Fitting an antibody to the helical face of an acylphosphatase

This site on an acylphosphatase from Methanoregulaceae mixes two kinds of chemistry. Its helices and neighbouring loops display hydrophobic side chains right beside charged ones, many of them aspartates. A binder has to cover the greasy surface without stripping water from charges it cannot pair.

The target sequence is: MKKVLVRVRGRVQGVGFRYFVRDAAMIHGVTGWVKNNPDGSVSVAASGEEGILRDFLQDLWAKDDPIIRVNAMHTEWHDADNPGEGFEIRR

The starting antibody Fv is: VH: QVQLQESGPGLVKPSETLSLTCTVSGFSISEYSLHWVRQAPGKGLEWLGVIFPSGTTYYNTPFTSRLTISVDTSKNQFSLKLSSVTAADTAVYYCARLGGADGAHWGQGTLVTVSS VL: EIVLTQSPDFQSVTPKEKVTITCRASQSVRHLLHWYQQKPDQSPKLLIKHASQSVSGIPSRFSGSGSGTDFTLTINSLEAEDAATYYCQQMSIRSSTFGQGTKLEIK

All structures and binding effects described here are predicted by computation, and none has been measured. Numbering runs sequentially along each chain. Antibody residues are marked heavy-chain or light-chain, and the residues they contact belong to the target. Each design is made from, and compared with, the best design so far.

The first design changes heavy-chain alanine 101 to tyrosine, and the modelled interface improves. The alanine, in CDR-H3, only grazes Gly29. The tyrosine lies against Met26, Gly29, Gly86 and Phe87 and hydrogen bonds to the backbone of Ala25 and Val30. The antibody also shifts, bringing heavy-chain Glu31 onto Tyr19 and Arg22 while loosening some CDR-H2 contacts. The gain may therefore reflect both the ring's reach and the new seating. This edit is carried forward.

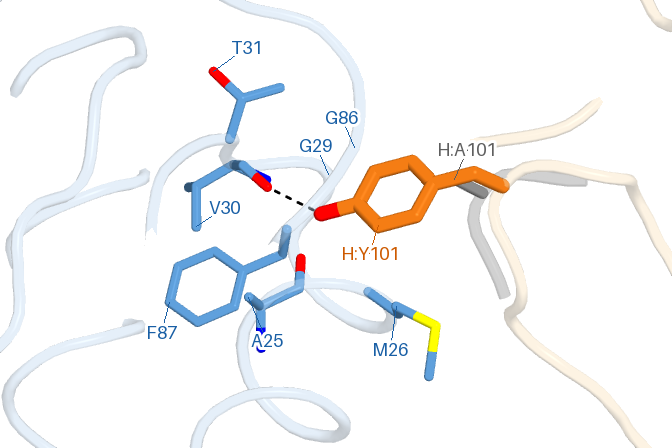
Heavy-chain alanine 101 to tyrosine near target Met26, Gly29 and Phe87, with the old side chain gray, the new one orange and target residues blue. Only one of the repeated predictions is pictured each time, with dashes for its possible hydrogen bonds; a bond that most other predictions lack is treated as absent in the text.

Changing heavy-chain glycine 100 to arginine, light-chain arginine 30 to leucine and light-chain isoleucine 93 to proline gives a large predicted loss. No reliable pose emerges, so only the old contacts can guide us. Leucine cannot keep the arginine's salt bridge to Asp55, and proline may distort CDR-L3 where isoleucine covers Phe20, Ala24, Ile27 and Asp59.

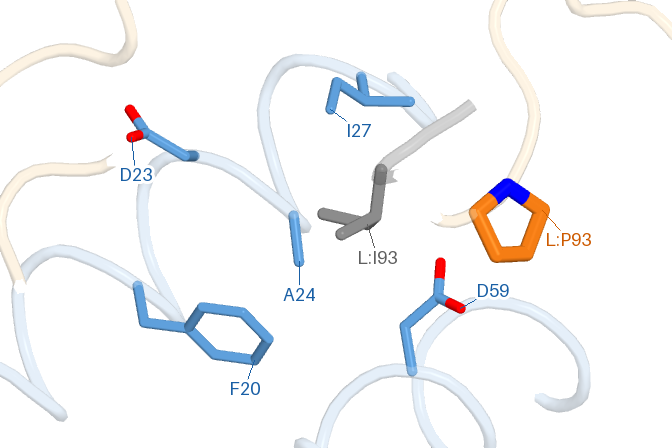
Light-chain isoleucine 93 to proline, laid onto the earlier pose beside target Phe20, Ala24 and Ile27.

A design with heavy-chain tyrosine 101 to alanine, light-chain histidine 31 to serine and light-chain isoleucine 93 to leucine underperforms in silico. The pose shifts, and alanine replaces none of the tyrosine's contacts. Serine loses the histidine's hydrogen bond to the His28 backbone and its packing against Ile52, while leucine still covers Phe20 and Ala24. The two shortened side chains are plausible causes, though neither is isolated here.

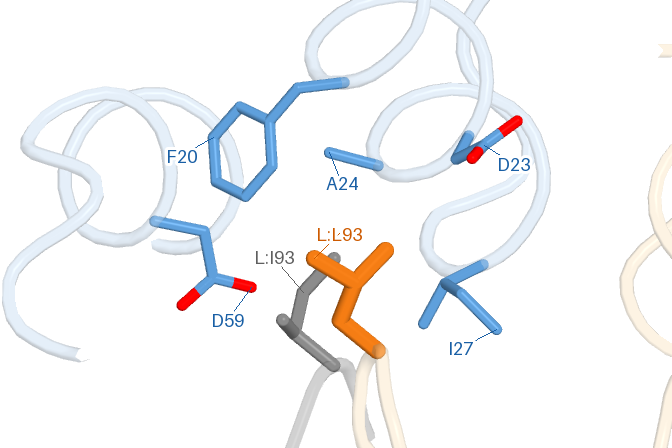
Light-chain isoleucine 93 to leucine beside target Phe20, Asp23 and Ala24.

Heavy-chain tyrosine 32 to isoleucine, heavy-chain serine 33 to tyrosine and light-chain serine 92 to tyrosine are together predicted to be very harmful. The antibody cannot be placed with confidence. The original tyrosine rests on Arg22 and Met26, and the backbone of heavy-chain Ser33 bonds to Asp23, a close approach that a bulky ring might obstruct.

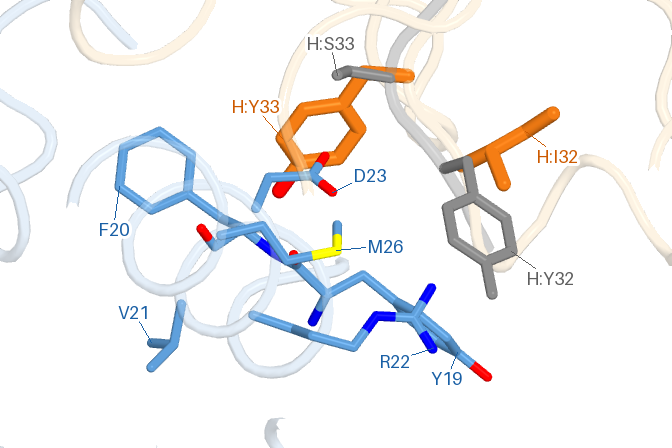
Heavy-chain serine 33 to tyrosine and tyrosine 32 to isoleucine, laid onto the earlier pose near target Arg22, Asp23 and Met26.

With heavy-chain tyrosine 101 to alanine, light-chain arginine 30 to tyrosine and light-chain methionine 91 to leucine, the modelled interface deteriorates sharply. There is no dependable pose to inspect. The methionine only brushes Ile27, so removing both the CDR-H3 ring and the charge paired with Asp55 seems the likelier cost.

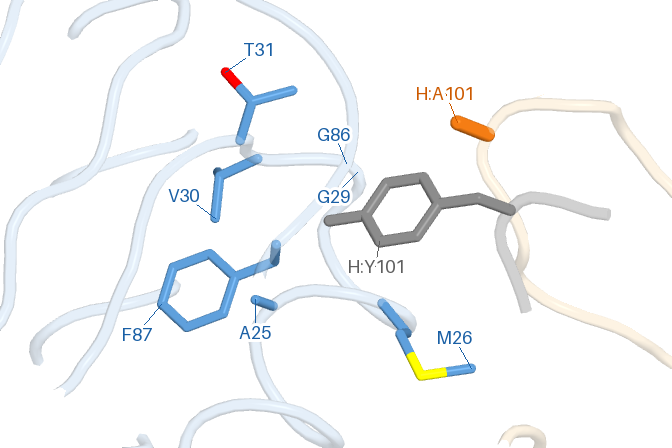
Heavy-chain tyrosine 101 to alanine near target Met26, Gly29 and Phe87.

The combination of heavy-chain glutamate 31 to histidine, heavy-chain proline 53 to threonine and light-chain arginine 94 to glutamine is predicted to be harmless, with no clear gain. In a shifted pose, histidine gives up the contacts with Tyr19 and most of the hold on Arg22, and glutamine loses the salt bridge to Asp64. Threonine leaves Tyr19 but meets Arg22 and bonds to Asp23, offering a hydroxyl and a backbone NH that proline lacks. These trades appear to cancel, and the edits are not kept.

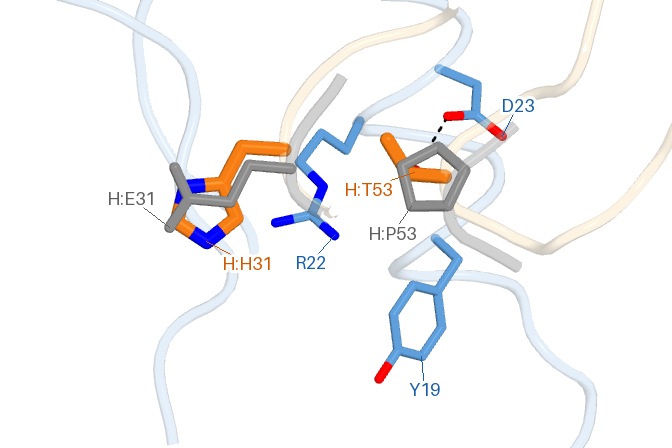
Heavy-chain proline 53 to threonine and glutamate 31 to histidine near target Tyr19, Arg22 and Asp23, with the old binder laid onto the new pose.

Heavy-chain tyrosine 101 to threonine, light-chain histidine 31 to serine and light-chain isoleucine 93 to phenylalanine have a strongly negative predicted effect. No trustworthy pose results. The smaller residues probably fall short of Phe87 and Ile52, respectively, and a rigid ring may fit poorly where isoleucine sits against Ala24.

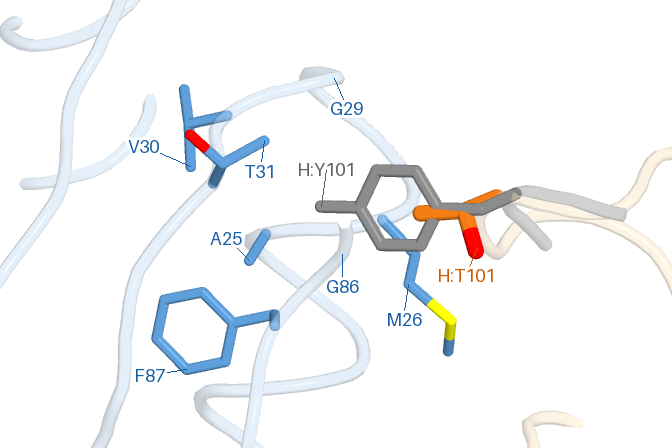
Heavy-chain tyrosine 101 to threonine, laid onto the earlier pose near target Met26, Gly29 and Phe87.

Changing heavy-chain tyrosine 101 to phenylalanine, light-chain isoleucine 93 to leucine and light-chain arginine 94 to lysine brings a predicted gain. Phenylalanine occupies the same patch without bonding to Ala25 and Val30, suggesting that the hydroxyl is dispensable. Leucine keeps the isoleucine's partners. Lysine retains the Asp64 salt bridge and adds a hydrogen bond to the Lys63 backbone. No single edit can take the credit, and all three enter the best design so far.

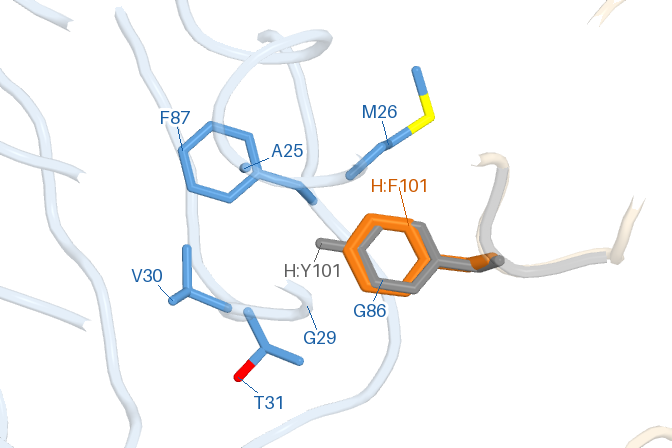
Heavy-chain tyrosine 101 to phenylalanine among target Ala25, Met26, Val30 and Phe87.

Heavy-chain proline 53 to tyrosine, light-chain serine 92 to tyrosine and light-chain lysine 94 to tyrosine produce a large predicted loss. The model settles on no convincing pose. The charge facing Asp64 is gone, as is the proline against Tyr19, and the added rings may crowd the interface.

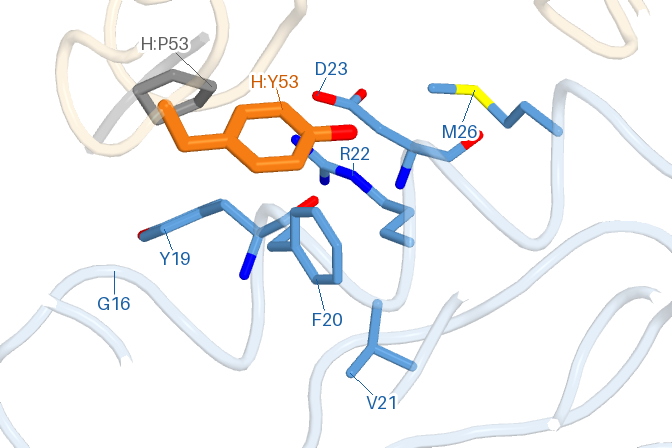
Heavy-chain proline 53 to tyrosine, laid onto the earlier pose near target Tyr19, Arg22 and Asp23.

On its own, heavy-chain glycine 100 to alanine is predicted to be harmful. Either residue only skims Met26. Elsewhere, light-chain Lys94 trades its bond to the Lys63 backbone for packing against Asp64. The contacts at the edited position do not explain the loss.

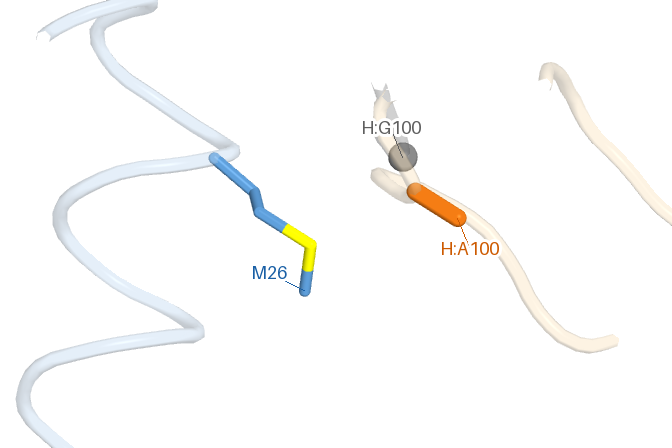
Heavy-chain glycine 100 to alanine beside target Met26.

After the heavy-chain edits serine 33 to aspartate, phenylalanine 52 to leucine and phenylalanine 101 to arginine, the modelled interface deteriorates greatly. The pose shifts, and the new aspartate loses the serine's backbone bond to Asp23, whose like charge may repel it. Leucine gives up the ring's contact with Phe20. Arginine leaves the patch around Met26 and Phe87 for Thr31 and Pro83.

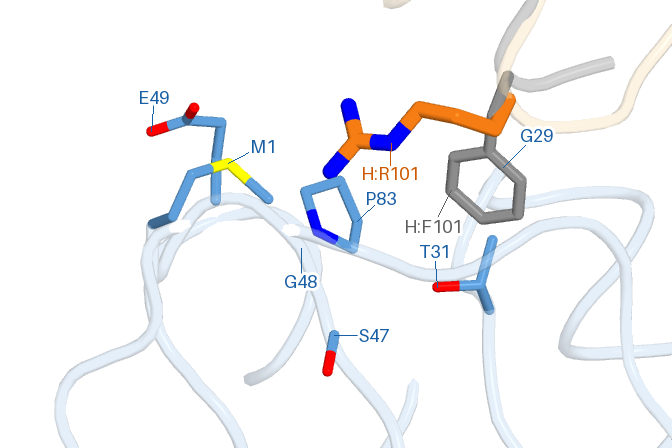
Heavy-chain phenylalanine 101 to arginine near target Gly29, Thr31 and Pro83, with the old binder laid onto the new pose.

For heavy-chain serine 28 to aspartate, light-chain histidine 31 to serine and light-chain lysine 94 to arginine, the predicted effect is negative. The heavy-chain position makes no lasting contact either way. The new serine lets go of His28 and Ile52, and arginine keeps the Asp64 salt bridge but loses the Lys63 bond. The light-chain edits thus look the likelier causes.

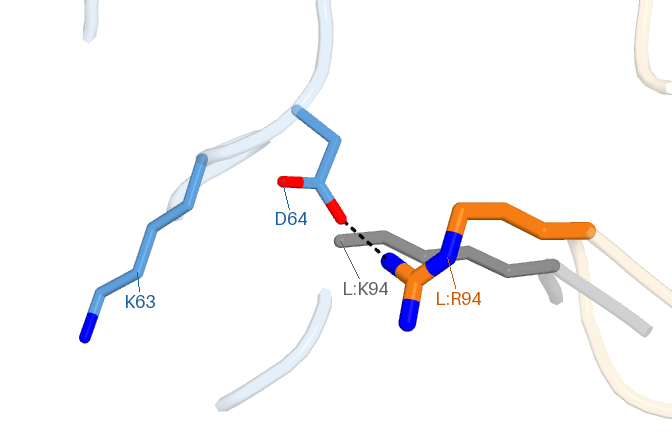
Light-chain lysine 94 to arginine beside target Lys63 and Asp64.

A design carrying the heavy-chain edits tyrosine 32 to phenylalanine, serine 33 to arginine and glycine 99 to tyrosine underperforms badly in silico. Phenylalanine keeps Arg22 but loses Met26, which the new tyrosine merely brushes. Arginine lies against Asp23 and Ile27, yet forms no salt bridge and loses the serine's backbone bond. Placing opposite charges close together does not ensure that they pair.

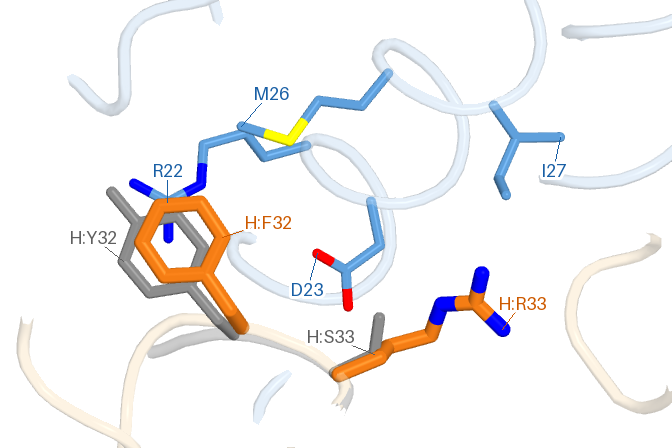
Heavy-chain tyrosine 32 to phenylalanine and serine 33 to arginine near target Arg22, Asp23, Met26 and Ile27.

The heavy-chain edits serine 30 to tryptophan, glutamate 31 to leucine and phenylalanine 101 to alanine are predicted to be very harmful. Tryptophan finds almost nothing to cover, leucine drops the glutamate's contacts with Tyr19 and Arg22, and alanine scarcely reaches the target. As the pose shifts, heavy-chain Tyr32 also leaves Arg22 and Met26. CDR-H1 and CDR-H3 seem to lose their footing together.

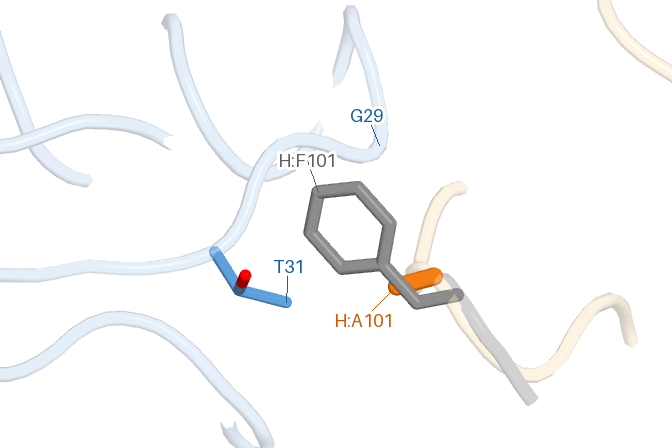
Heavy-chain phenylalanine 101 to alanine near target Gly29 and Thr31, with the old binder laid onto the new pose.

The light-chain edits histidine 31 to phenylalanine, serine 92 to methionine and leucine 93 to lysine give a large predicted loss. No credible pose is available. Phenylalanine lacks the ring nitrogens that let histidine bond to the His28 backbone, and lysine probably pays to bury its charge against Phe20, Ala24 and Ile27, even with Asp59 nearby.

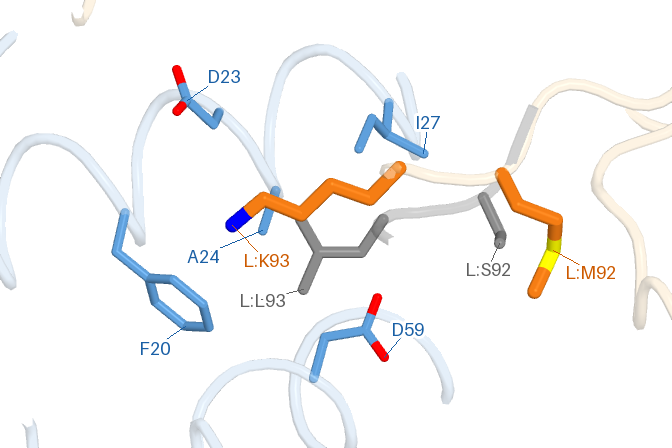
Light-chain leucine 93 to lysine and serine 92 to methionine near target Phe20, Ile27 and Asp59.

With heavy-chain serine 33 to isoleucine, light-chain arginine 30 to serine and light-chain leucine 93 to tyrosine, the predicted effect is strongly negative. Isoleucine reaches Met26 and Ile27 but forfeits the backbone bond to Asp23. The new serine reduces the Asp55 salt bridge to a hydrogen bond. Tyrosine keeps only Phe20 among the leucine's partners, perhaps because it is too large to settle against the helix.

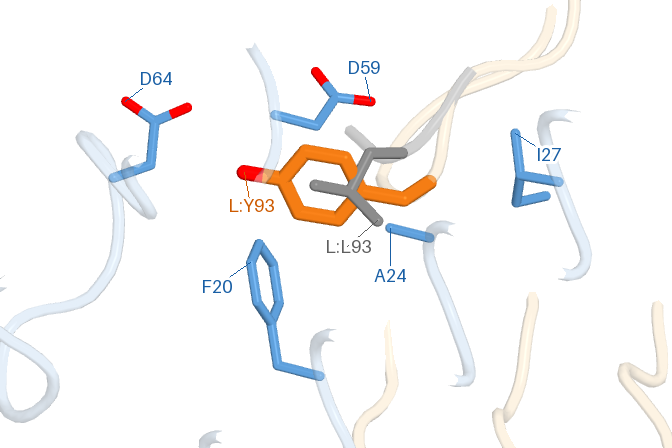
Light-chain leucine 93 to tyrosine near target Phe20, Ala24, Ile27 and Asp59.

A design with the heavy-chain edits serine 30 to methionine, glycine 100 to alanine and phenylalanine 101 to alanine outperforms the best design so far in silico. Methionine, like serine, only grazes Tyr19, and heavy-chain Ala100 just brushes Met26 and Ile27. The ring's broad packing disappears, but heavy-chain Ala101 rests on Met26 and forms a backbone-to-backbone hydrogen bond with it. Heavy-chain Asp102 also gains contact with Met26 as heavy-chain Tyr32 loses it. Since each alanine edit appears in earlier losses, the pair may favor a loop shape that neither gives alone, although the methionine's share is unknown. All three edits are kept.

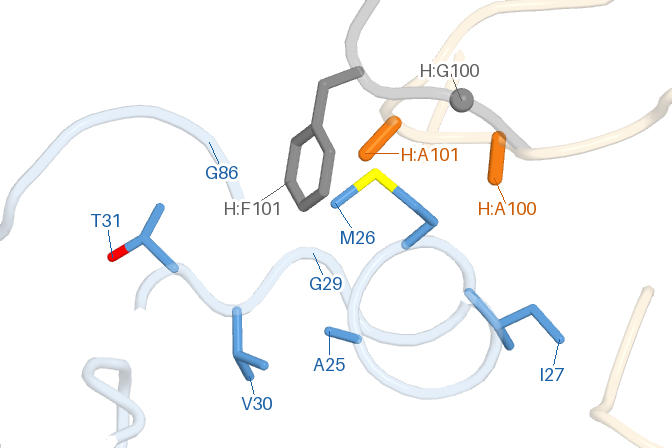
Heavy-chain phenylalanine 101 to alanine and glycine 100 to alanine near target Met26, Ile27 and Gly29.

With the heavy-chain edits glutamate 31 to tyrosine, serine 54 to tryptophan and aspartate 102 to threonine, the modelled interface deteriorates severely. Tyrosine preserves the glutamate's contacts, and tryptophan gains packing against Gly16, Tyr19 and Phe20. However, threonine hardly reaches Met26, heavy-chain Ser33 loses its bonds to Asp23, and heavy-chain Phe52 comes off Phe20. The large ring may win its contacts by displacing more useful ones.

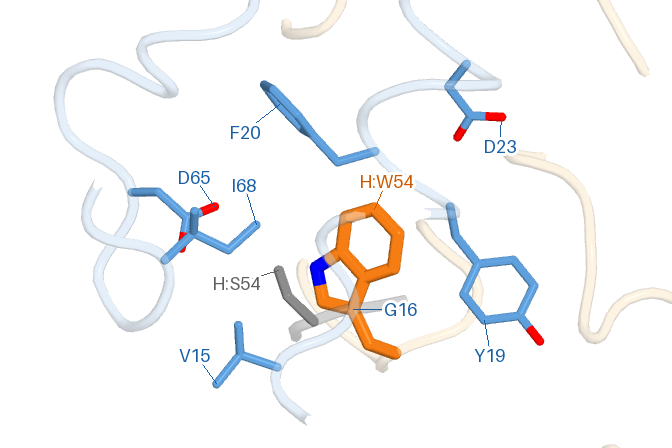
Heavy-chain serine 54 to tryptophan near target Gly16, Tyr19 and Phe20.

The best design overall differs from the start by heavy-chain serine 30 to methionine, heavy-chain glycine 100 to alanine, light-chain isoleucine 93 to leucine and light-chain arginine 94 to lysine, with heavy-chain position 101 back at alanine. It shows a large predicted gain over the start, and its interface is modelled with confidence.

Its sequence is: VH: QVQLQESGPGLVKPSETLSLTCTVSGFSIMEYSLHWVRQAPGKGLEWLGVIFPSGTTYYNTPFTSRLTISVDTSKNQFSLKLSSVTAADTAVYYCARLGAADGAHWGQGTLVTVSS VL: EIVLTQSPDFQSVTPKEKVTITCRASQSVRHLLHWYQQKPDQSPKLLIKHASQSVSGIPSRFSGSGSGTDFTLTINSLEAEDAATYYCQQMSLKSSTFGQGTKLEIK

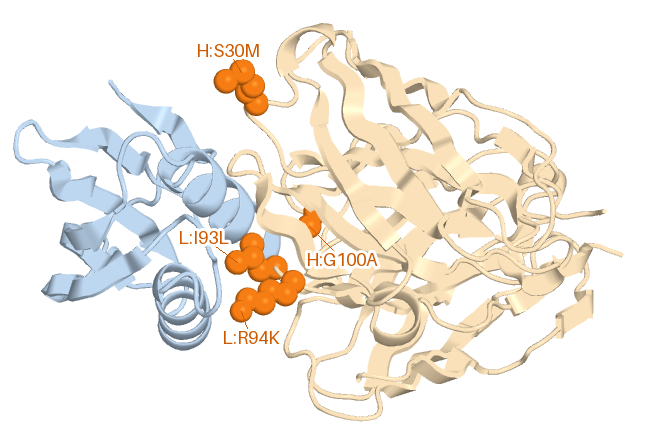
The whole final complex, with the target pale blue, the binder pale orange and side chains that differ from the start as orange spheres.

Against this target, the predictions favor a medium-sized aliphatic side chain, leucine or isoleucine, at light-chain position 93 beside Phe20 and Ala24, with heavy-chain Phe52 also covering Phe20. Around that hydrophobic contact they favor well-placed polar partners: small heavy-chain Ser33 at Asp23, light-chain His31 at the His28 backbone, light-chain Arg30 at Asp55, and light-chain Lys94 toward Lys63 and Asp64. Heavy-chain Glu31 and Tyr32 hold the edge at Tyr19 and Arg22. CDR-H3 can engage Met26 either through an aromatic ring at heavy-chain position 101 or, as in the best design, through a close backbone approach with adjacent alanines.

The predictions disfavor bulk or charge at heavy-chain position 33, large residues at light-chain position 92, and proline, lysine or aromatic rings at light-chain position 93. They also disfavor replacing light-chain Arg30 or His31. Most of these preferences come from grouped edits, so they are inferences, and each may depend on the neighbouring residues.